The binder covers a mixed surface of N-acetyltransferase 9-like protein from Bilateria: a helix and the exposed loop leading into it, several strands carrying charged and aromatic side chains, and a hydrophobic patch on another loop. The binder is a 118-residue nanobody, and both chains are numbered sequentially, without an antibody numbering scheme.

Target sequence, possibly a single domain of the protein: MKINKSTKITGKNIILIPYKAHHVLRYHEWMKSEELQFLTASEPLTLAEEYKMQESWCKDEDKCTFIILNKSLFEENSNEIDSMIGDTNLFFNNSENKNHAEMEVMIAETKDRNKGYGWEAIMLMLRYGIEKLNVKIFFVKISMYNEKSINIFTKLGFKEISRSEVFKEITLEKEINNEWLDWIRSQTIEATTDENYENNQS

Starting nanobody: QVKLEESGGGLVQAGGSLRLSCAASGRTEFLYLMGWFRQTPGKERELVAAIKVRSGITHYADSVKGRFTISRDNAKSTVYLQMNSLKPEDTAVYYCAARENRYFGTYWGPGTQVTVSS

The predicted pose of the binder on its target:
């Protein structure tokens, strides 16, 4: 998506940056994990195919992707690749309703799981989706077996609207309102945005 | 940006056969799953058959096992549903569906009517 191609969002513990070609090798290493393939509805790609997918996602106006960095590591060494811990996405797959977005979050690095980074990434992406992308309704599709993710989105006020026995997935929904947005803003008050961020390419 | 278009529906007598086709266009190189769903009025879409694009692993609903076969073109842009020994209860709108790698959303075709007369 062009709108976020130079966007850096700095939170309390994490940083969101655009997904670029120099991230692909690290992303590809994550996706060798059968666990992550299952959690992200994926089959393995070759490295060449991974580069092609990144280029496709970057150009697609129906996909907004951020890489998640560990803020402490990045502030210490300024190395995007070494600081990468996951990604978060908004997908706009309903051509009739451009205000409806499906959200996805992945904390790929095992050492960085269960530290609130997933929660913070979700909060930052929700705020970005509402304020920058005019999202009015969020959806998440979650494996029926992913109790942690289900609990997180339930605590965020999402409610189950359907199940797929074929995919072993549930769909949770949240329609925004002013009180909920105010709460999200209060939880992300320390967040800062740089719209002129240039990724290190070397 | 995946577009799906079904064809091959129609009217057939019980015990007969039909072959449905689904052509995928657009950004199809990252599809990981394609399949067929069906819907009767007042009911939710139900799975009929699915195929994993890269591995070729198939899945079938119990109601169609042994009668229906899903297959894929070597060019990876088209899937087929061979429907044999058709029954009146197979009457439905049949929808092609596809999923991309790393994306939980589903692309849907517009559907094709299959009517099985007794």
């Amino acid at each position: 998506m062009k709108i976020n191609k130079s966007t850096k969002i700095t939170g309390k513990n994490i940083i969101l940056i655009p997904y670029k070609a120099h991230h692909v090798l690290r992303y590809h290493e994550w996706m060798k994990s059968e666990e992550l393939q299952f959690l992200t509805a994926s089959e393995p790609l070759t490295l060449a195919e991974e580069y092609k997918m990144q280029e496709s996602w970057c150009k697609d106006e129906d996909k907004c992707t951020f890489i998640i960095l560990n803020k402490s590591l990045f502030e210490e060494n300024s190395n995007e690749i070494d600081s990468m811990i996951g990604d978060t996405n908004l997908f706009f797959n309903n051509s009739e309703n451009k205000n409806h977005a499906e959200m996805e979050v992945m904390i790929a690095e095992t050492k960085d799981r269960n530290k609130g980074y997933g929660w913070e990434a979700i909060m930052l992406m929700l705020r970005y989706g509402i304020e920058k992308l005019n999202v009015k309704i969020f959806f998440v599709k979650i494996s029926m077996y992913n109790e942690k993710s289900i609990n997180i989105f339930t605590k965020l006020g999402f409610k189950e609207i359907s199940r797929s026995e074929v995919f072993k997935e549930i769909t949770l929904e949240k329609e925004i309102n002013n009180e909920w947005l105010d709460w999200i803003r209060s939880q992300t008050i320390e967040a800062t945005t740089d719209e002129n961020y240039e990724n290190n390419q070397s | 940006q995946v577009k799906l278009e079904e064809s091959g529906g129609g009217l057939v007598q019980a015990g007969g056969s039909l072959r449905l086709s689904c052509a995928a266009s657009g950004r199809t190189e990252f599809l990981y799953l394609m399949g067929w769903f069906r819907q009767t009025p007042g009911k939710e879409r139900e799975l009929v058959a699915a195929i994993k694009v890269r591995s070729g692993i198939t899945h079938y609903a119990d109601s169609v096992k042994g009668r229906f076969t899903i297959s894929r073109d070597n060019a990876k842009s088209t899937v087929y549903l061979q429907m044999n020994s058709l029954k009146p209860e197979d009457t439905a709108v049949y929808y092609c569906a596809a999923r991309e790698n790393r994306y939980f959303g589903t692309y849907w075709g517009p559907g094709t009517q299959v009517t099985v007369s007794s």

Every effect described here rests on a computed assessment of a predicted complex, so neither the structures nor the outcomes are measured.

At the start, CDR1 lays Phe30 against the target helix at Glu49, Lys52 and Met53, while Arg54 of CDR2 pairs with that same Glu49. CDR3 stretches from the target loop around Ser42 and Glu43 across the strands, and framework residues Phe37 and Leu47 cover target Phe167 and Val166. This design is the first current lead.

## Variant 1: Asn101→Gln

Asn101→Gln in CDR3 makes the modelled interaction stronger. Both amides hydrogen-bond to the backbone of target Glu43, but where asparagine rests against target Ser42, glutamine reaches Met53. The extra methylene probably lets one side chain hold the loop and touch the helix. This variant becomes the current lead.

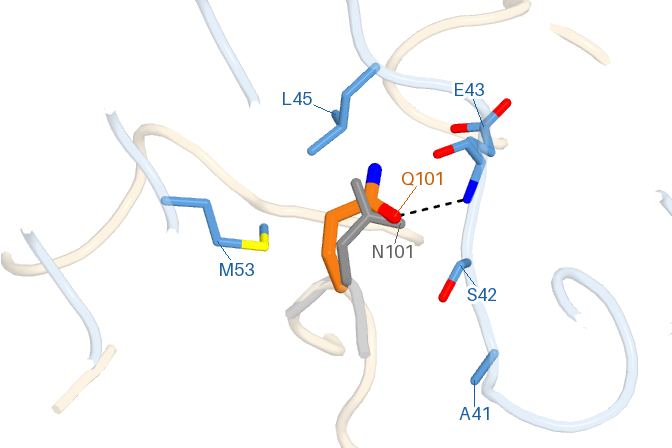
Asn101→Gln among target Ser42, Glu43 and Met53, with the old side chain in gray, the new one in orange and target residues in blue. Only one of the repeated predictions is pictured each time, with dashes for its possible hydrogen bonds; the text follows the consensus of the predictions, so the two can differ.

## Variant 2: Ser55→Pro/Arg99→Asn

With Ser55→Pro/Arg99→Asn, the nanobody is predicted to bind far worse. Ser55 hydrogen-bonds to target Glu43 through both backbone and side chain, while Arg99 lies against target Phe167 and forms a salt bridge with Glu169. Neither replacement keeps a stable contact. Proline has no backbone NH to donate and asparagine lacks arginine's reach and charge, so either could be responsible. Both are dropped.

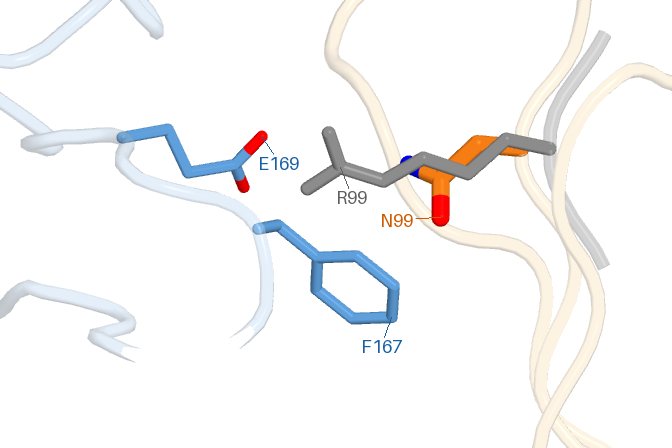
Arg99→Asn beside target Phe167 and Glu169.

## Variant 3: Glu29→Arg/Phe30→Leu/Tyr32→Ser/Arg102→Thr

Glu29→Arg/Phe30→Leu/Tyr32→Ser/Arg102→Thr weakens the modelled interaction greatly and is discarded. In the current lead, Phe30 covers the target helix, Tyr32 lines the adjoining loop, and Arg102 reaches target Tyr27, Met31, Met53 and Trp57 while pairing with Glu50. The variant cannot be placed reliably on the target, so there are no new contacts to read. Shrinking several large side chains at once may simply remove too much of the interface.

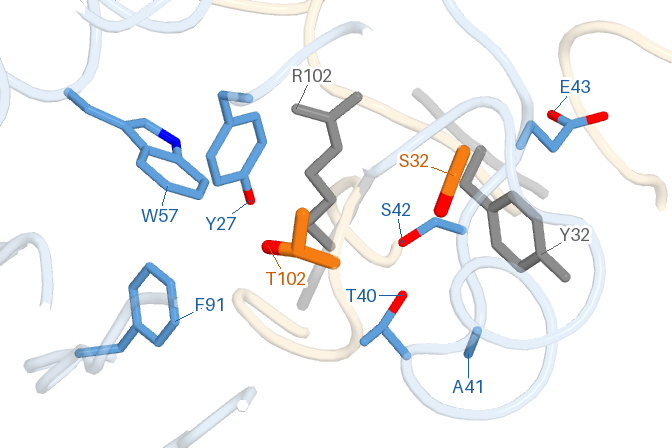
Arg102→Thr and Tyr32→Ser, with target Tyr27, Ala41, Glu43, Trp57 and Phe91.

## Variant 4: Phe30→Asp

Predicted binding gets worse with Phe30→Asp in CDR1. The phenyl ring spans target Leu45, Glu49, Lys52 and Met53; of these, aspartate keeps only Met53, adding a hydrogen bond to Ser56. That bond apparently does not repay the lost nonpolar cover, and the current lead keeps its phenylalanine.

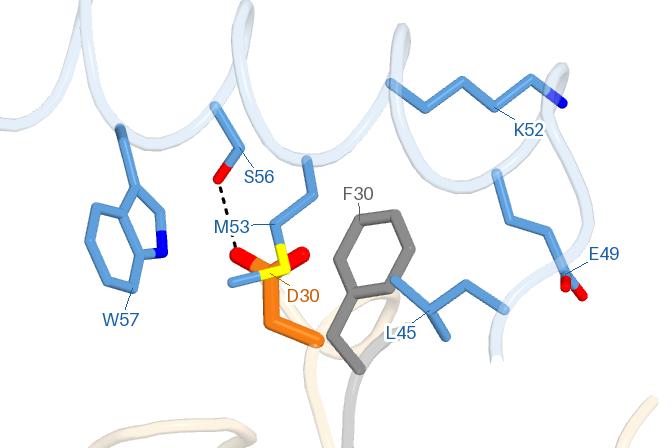
Phe30→Asp against target Leu45, Glu49, Lys52, Met53 and Ser56.

## Variant 5: Tyr103→Glu/Gly105→Tyr

The CDR3 pair Tyr103→Glu/Gly105→Tyr is predicted to bind better. Glu103 retains the tyrosine's contact with target Phe91 and its hydrogen bond to Asn93, and gains a salt bridge to Lys63, although it sits near the like charge of target Glu102. Where Gly105 only grazes the surface, Tyr105 lies against target Asn93, Asn94 and Phe139, with its backbone bonded to Glu102.

Binder Arg102 also shifts, trading its salt bridge with target Glu50 for one with Asp87. The new charge pair and the added aromatic surface are both plausible contributors, and both substitutions enter the current lead.

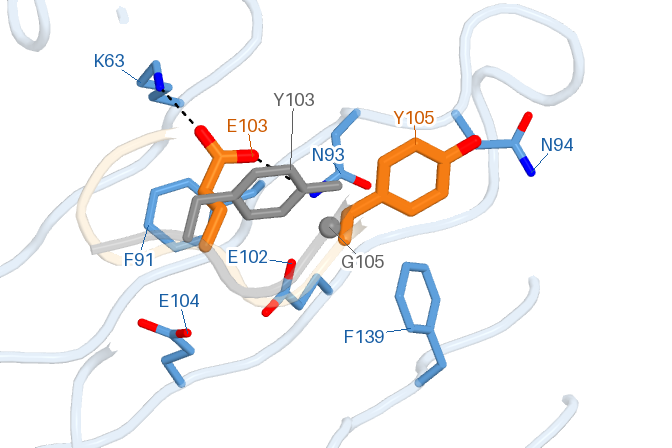
Tyr103→Glu/Gly105→Tyr, with target Lys63, Phe91, Asn93, Asn94, Glu102 and Phe139.

## Variant 6: Phe30→Met/Tyr107→Trp

The modelled interaction gets weaker with Phe30→Met/Tyr107→Trp. Methionine touches the same target residues as phenylalanine, and Trp107 makes fuller contact with target Asn93 than the tyrosine does. Binder Arg27 loses its contact with target Asp60, but the contacts offer no clear explanation. Neither substitution is kept.

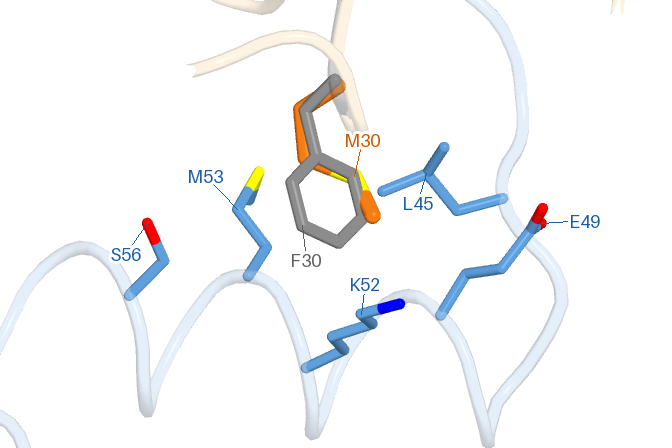
Phe30→Met against target Leu45, Glu49, Lys52 and Met53.

## Variant 7: Arg54→Tyr

Arg54→Tyr in CDR2 leaves predicted binding about the same. Tyrosine gives up the salt bridge to target Glu49 and the hydrogen bond to the Pro44 backbone, yet keeps the main-chain bond to Glu43 and lies across Glu43, Leu45 and Glu49. Ring contact seems to compensate for the polar losses. The current lead is unchanged.

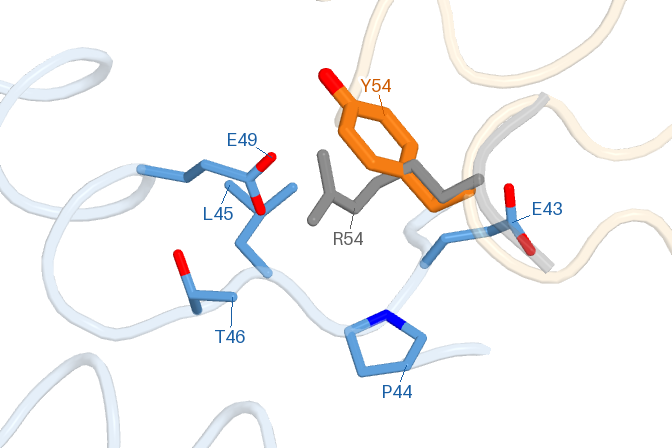
Arg54→Tyr near target Glu43, Pro44, Leu45 and Glu49.

## Variant 8: Arg99→Phe/Glu103→Leu

Arg99→Phe/Glu103→Leu gives a much weaker modelled interaction. The new side chains still touch target Phe167 and Phe91 respectively, but the salt bridges to target Glu169 and Lys63 are gone, and binder Tyr105 loses target Phe139. The pair is dropped. Both variants that remove Arg99 fare very badly, which suggests that its charge matters, though neither changes it alone.

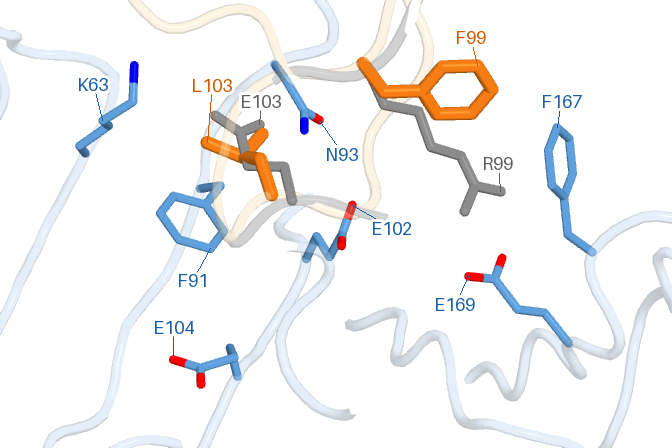
Arg99→Phe/Glu103→Leu, with target Lys63, Phe91, Phe167 and Glu169.

## Variant 9: Ser55→Thr/Phe104→Tyr

A nanobody carrying Ser55→Thr/Phe104→Tyr is predicted to bind worse. Threonine preserves serine's hydrogen bonds to target Glu43. Tyr104 stays against target Ala41, Lys141 and Glu169, exchanging contact with Thr40 for a hydrogen bond to the Leu39 backbone, while binder Phe37 loses target Val166. These modest changes do not readily account for the result, and the current lead stands.

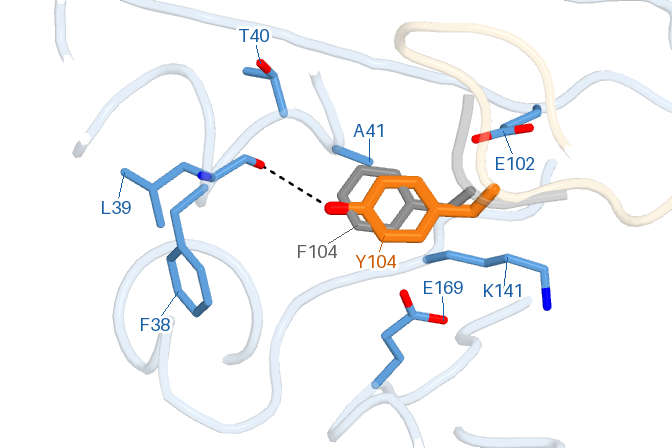
Phe104→Tyr among target Leu39, Thr40, Ala41, Lys141 and Glu169.

## Variant 10: Arg54→Lys

The modelled interaction hardly changes with Arg54→Lys. Lysine keeps the salt bridge to target Glu49 and the contacts with Glu43, but lets go of Pro44 and Leu45. Arginine, tyrosine and lysine all make the backbone bond to target Glu43, which may explain the tolerance here. Arginine stays in the current lead.

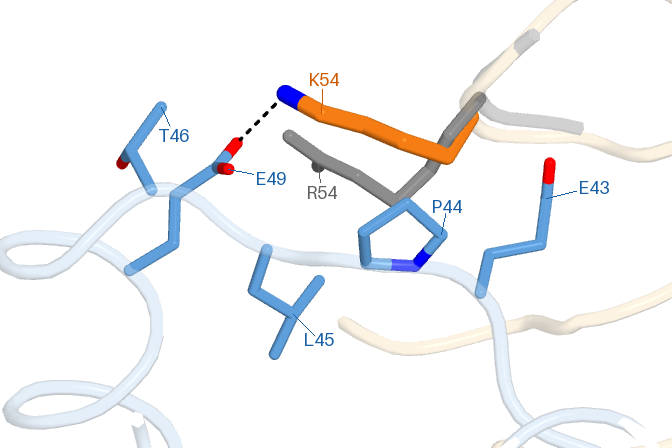
Arg54→Lys near target Glu43, Pro44, Leu45 and Glu49.

## Variant 11: Ser55→Gly

Ser55→Gly is predicted to bind about as well as the current lead and is not adopted. The hydroxyl's hydrogen bond to target Glu43 disappears, while the backbone bond survives. The hydroxyl therefore looks dispensable, and any harm done by the earlier proline more likely arises in the main chain.

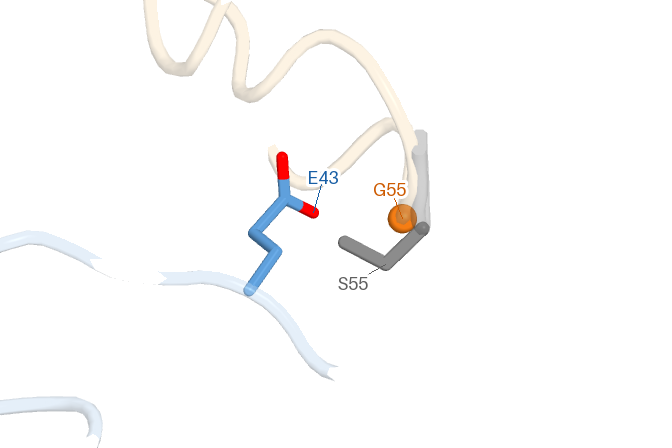
Ser55→Gly beside target Glu43.

## Variant 12: Tyr32→Ser/Phe104→Met

Predicted binding holds roughly level with Tyr32→Ser/Phe104→Met. Tyr32 lines target Ala41, Ser42 and Glu43, whereas serine only skims that loop. Met104 keeps the phenylalanine's contacts apart from target Thr40. Unless opposing effects cancel, neither ring seems essential. The current lead remains as it is.

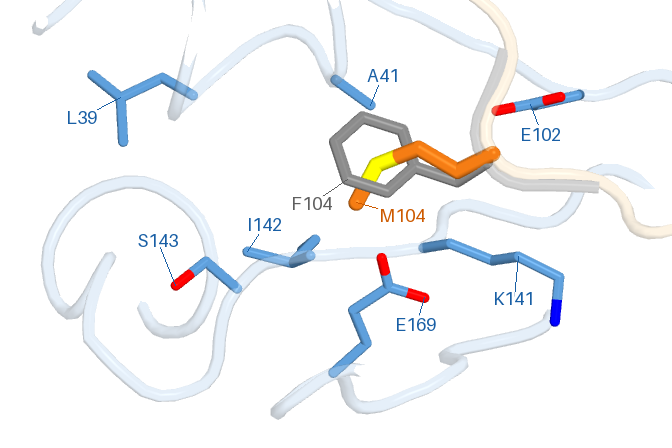
Phe104→Met among target Ala41, Glu102, Lys141 and Glu169.

## Variant 13: Lys52→Arg/Val53→Phe/Arg54→Tyr/Phe104→Arg

Together, Lys52→Arg/Val53→Phe/Arg54→Tyr/Phe104→Arg strengthen the modelled interaction. In CDR2, Arg52 turns the lysine's simple contact with target Glu43 into a salt bridge, Phe53 loses the valine's backbone bond to that residue, and Tyr54 sits as it does in variant 7. In CDR3, Arg104 keeps most of the phenylalanine's contacts, adding a salt bridge to target Glu169 and hydrogen bonds to the backbones of Phe38, Leu39 and Lys141.

Guanidinium groups suit carboxylates and backbone carbonyls, so the arginines are plausible contributors, but neither is tested alone. All four substitutions pass into the current lead.

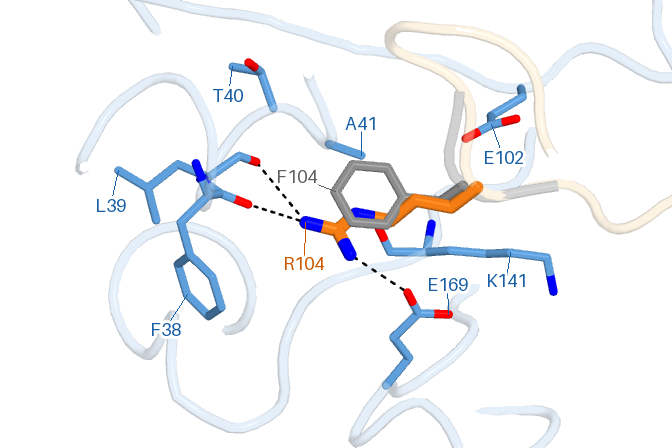
Phe104→Arg among target Phe38, Leu39, Ala41, Lys141 and Glu169.

## Variant 14: Tyr32→Gln

Tyr32→Gln makes little difference to predicted binding. Glutamine replaces the ring's broad contact along target Ala41, Ser42 and Glu43 with a narrower hold on Ala41, including a hydrogen bond to its backbone. This looks like an even trade at a tolerant position, and Tyr32 is retained.

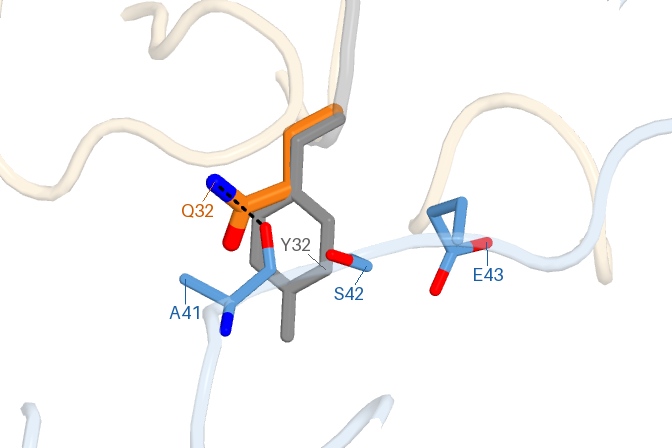
Tyr32→Gln along target Ala41, Ser42 and Glu43.

## Variant 15: Phe30→Leu/Tyr105→Asn

With Phe30→Leu/Tyr105→Asn, the modelled interaction weakens. Leu30 keeps target Met53 and Ser56 but leaves target Lys52 for Trp57 and Lys63. Asn105 holds on to target Asn93 and Glu102 while losing Asn94 and Phe139, and binder Arg52 loses its salt bridge to target Glu43. This variant alone cannot separate the two substitutions, and neither is carried forward.

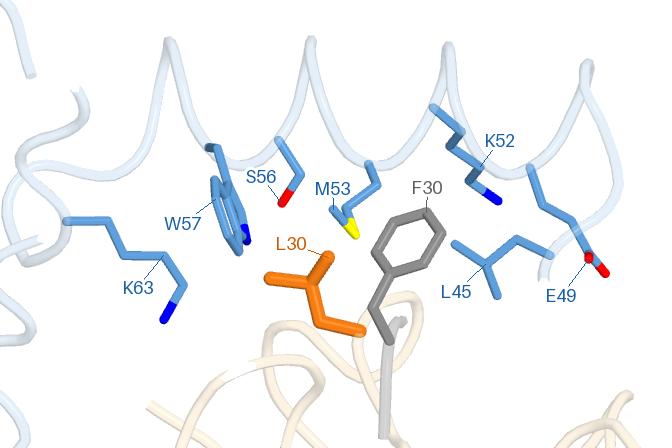
Phe30→Leu, with target Lys52, Met53, Ser56, Trp57 and Lys63.

## Variant 16: Phe30→Leu

On its own, Phe30→Leu leaves predicted binding essentially unchanged. Leucine makes the same move from target Lys52 toward Trp57 and Lys63, so it appears an adequate hydrophobic substitute. That points to Tyr105→Asn as the liability in variant 15, probably through the loss of the ring's contact with target Asn94 and Phe139. The current lead keeps Phe30.

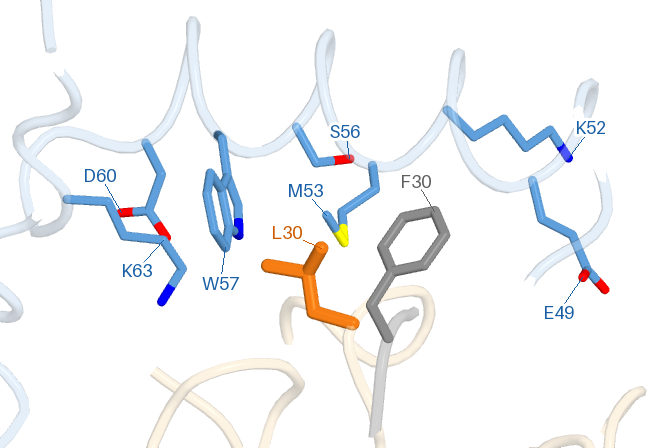
Phe30→Leu near target Met53, Ser56, Trp57, Asp60 and Lys63.

## Variant 17: Glu29→Leu

Glu29→Leu in CDR1 is predicted to bind better and is kept. Glutamate only brushes target Ser56, and leucine has no persistent partner, so direct contacts do not explain the gain. Elsewhere, binder Ser55 picks up target Pro44 and binder Arg104 loses its bond to the target Lys141 backbone. An indirect effect of charge or loop shape is possible, but speculative.

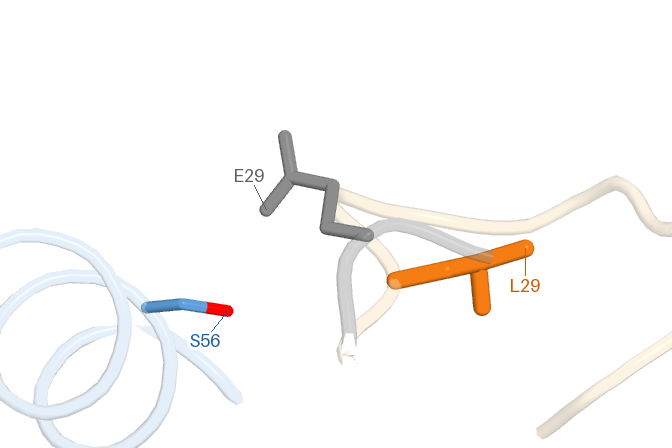
Glu29→Leu near target Ser56.

## The resulting design

Variant 17 is the best design overall and is predicted to bind far better than the starting nanobody, with a confidently modelled interface. It carries Glu29→Leu/Lys52→Arg/Val53→Phe/Arg54→Tyr/Asn101→Gln/Tyr103→Glu/Phe104→Arg/Gly105→Tyr.

Final sequence: QVKLEESGGGLVQAGGSLRLSCAASGRTLFLYLMGWFRQTPGKERELVAAIRFYSGITHYADSVKGRFTISRDNAKSTVYLQMNSLKPEDTAVYYCAAREQRERYTYWGPGTQVTVSS

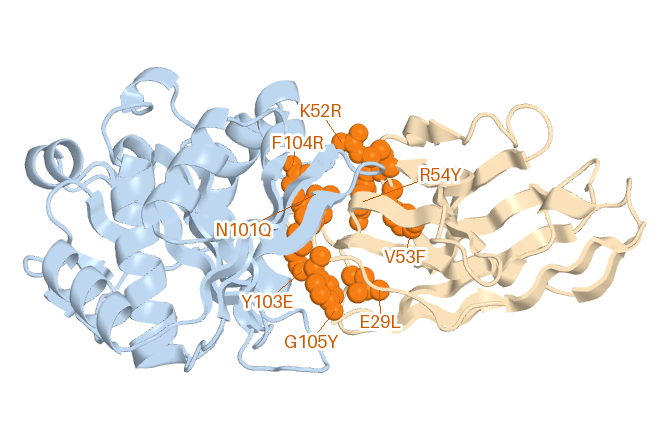
The whole final complex, with the target in pale blue, the binder in pale orange and the side chains that differ from the start as orange spheres.

## What this target wants from a binder

The predictions favor a CDR3 of long, polar side chains matched to the target's charges. Arg99 and Arg104 pair with target Glu169, Glu100 and Glu103 with target Lys63, and Arg102 with target Asp87 and Glu104. They also favor glutamine at binder position 101, linking the target's loop and helix, and tyrosine at 105, covering target Asn94 and Phe139. Support for the individual charged residues is less direct, since it comes from contacts and combined substitutions.

Around that core, the models prefer a hydrophobic phenylalanine or leucine at binder position 30, against target Met53, and a CDR2 that holds target Glu43 through Arg52 and the backbone at 54 and 55. Framework Phe37 and Leu47 cover the target's hydrophobic patch at Val166 and Phe167. Leucine is favored over glutamate at binder position 29, for unclear reasons, while positions 32 and 54 accept several side chains.

The predictions argue against aspartate at binder position 30, asparagine at 105, and combinations that remove Arg99 or shrink Arg102 along with the CDR1 aromatics. Even conservative pairs, Met30 with Trp107 or Thr55 with Tyr104, are predicted to bind worse, so preserving the local contacts is no guarantee.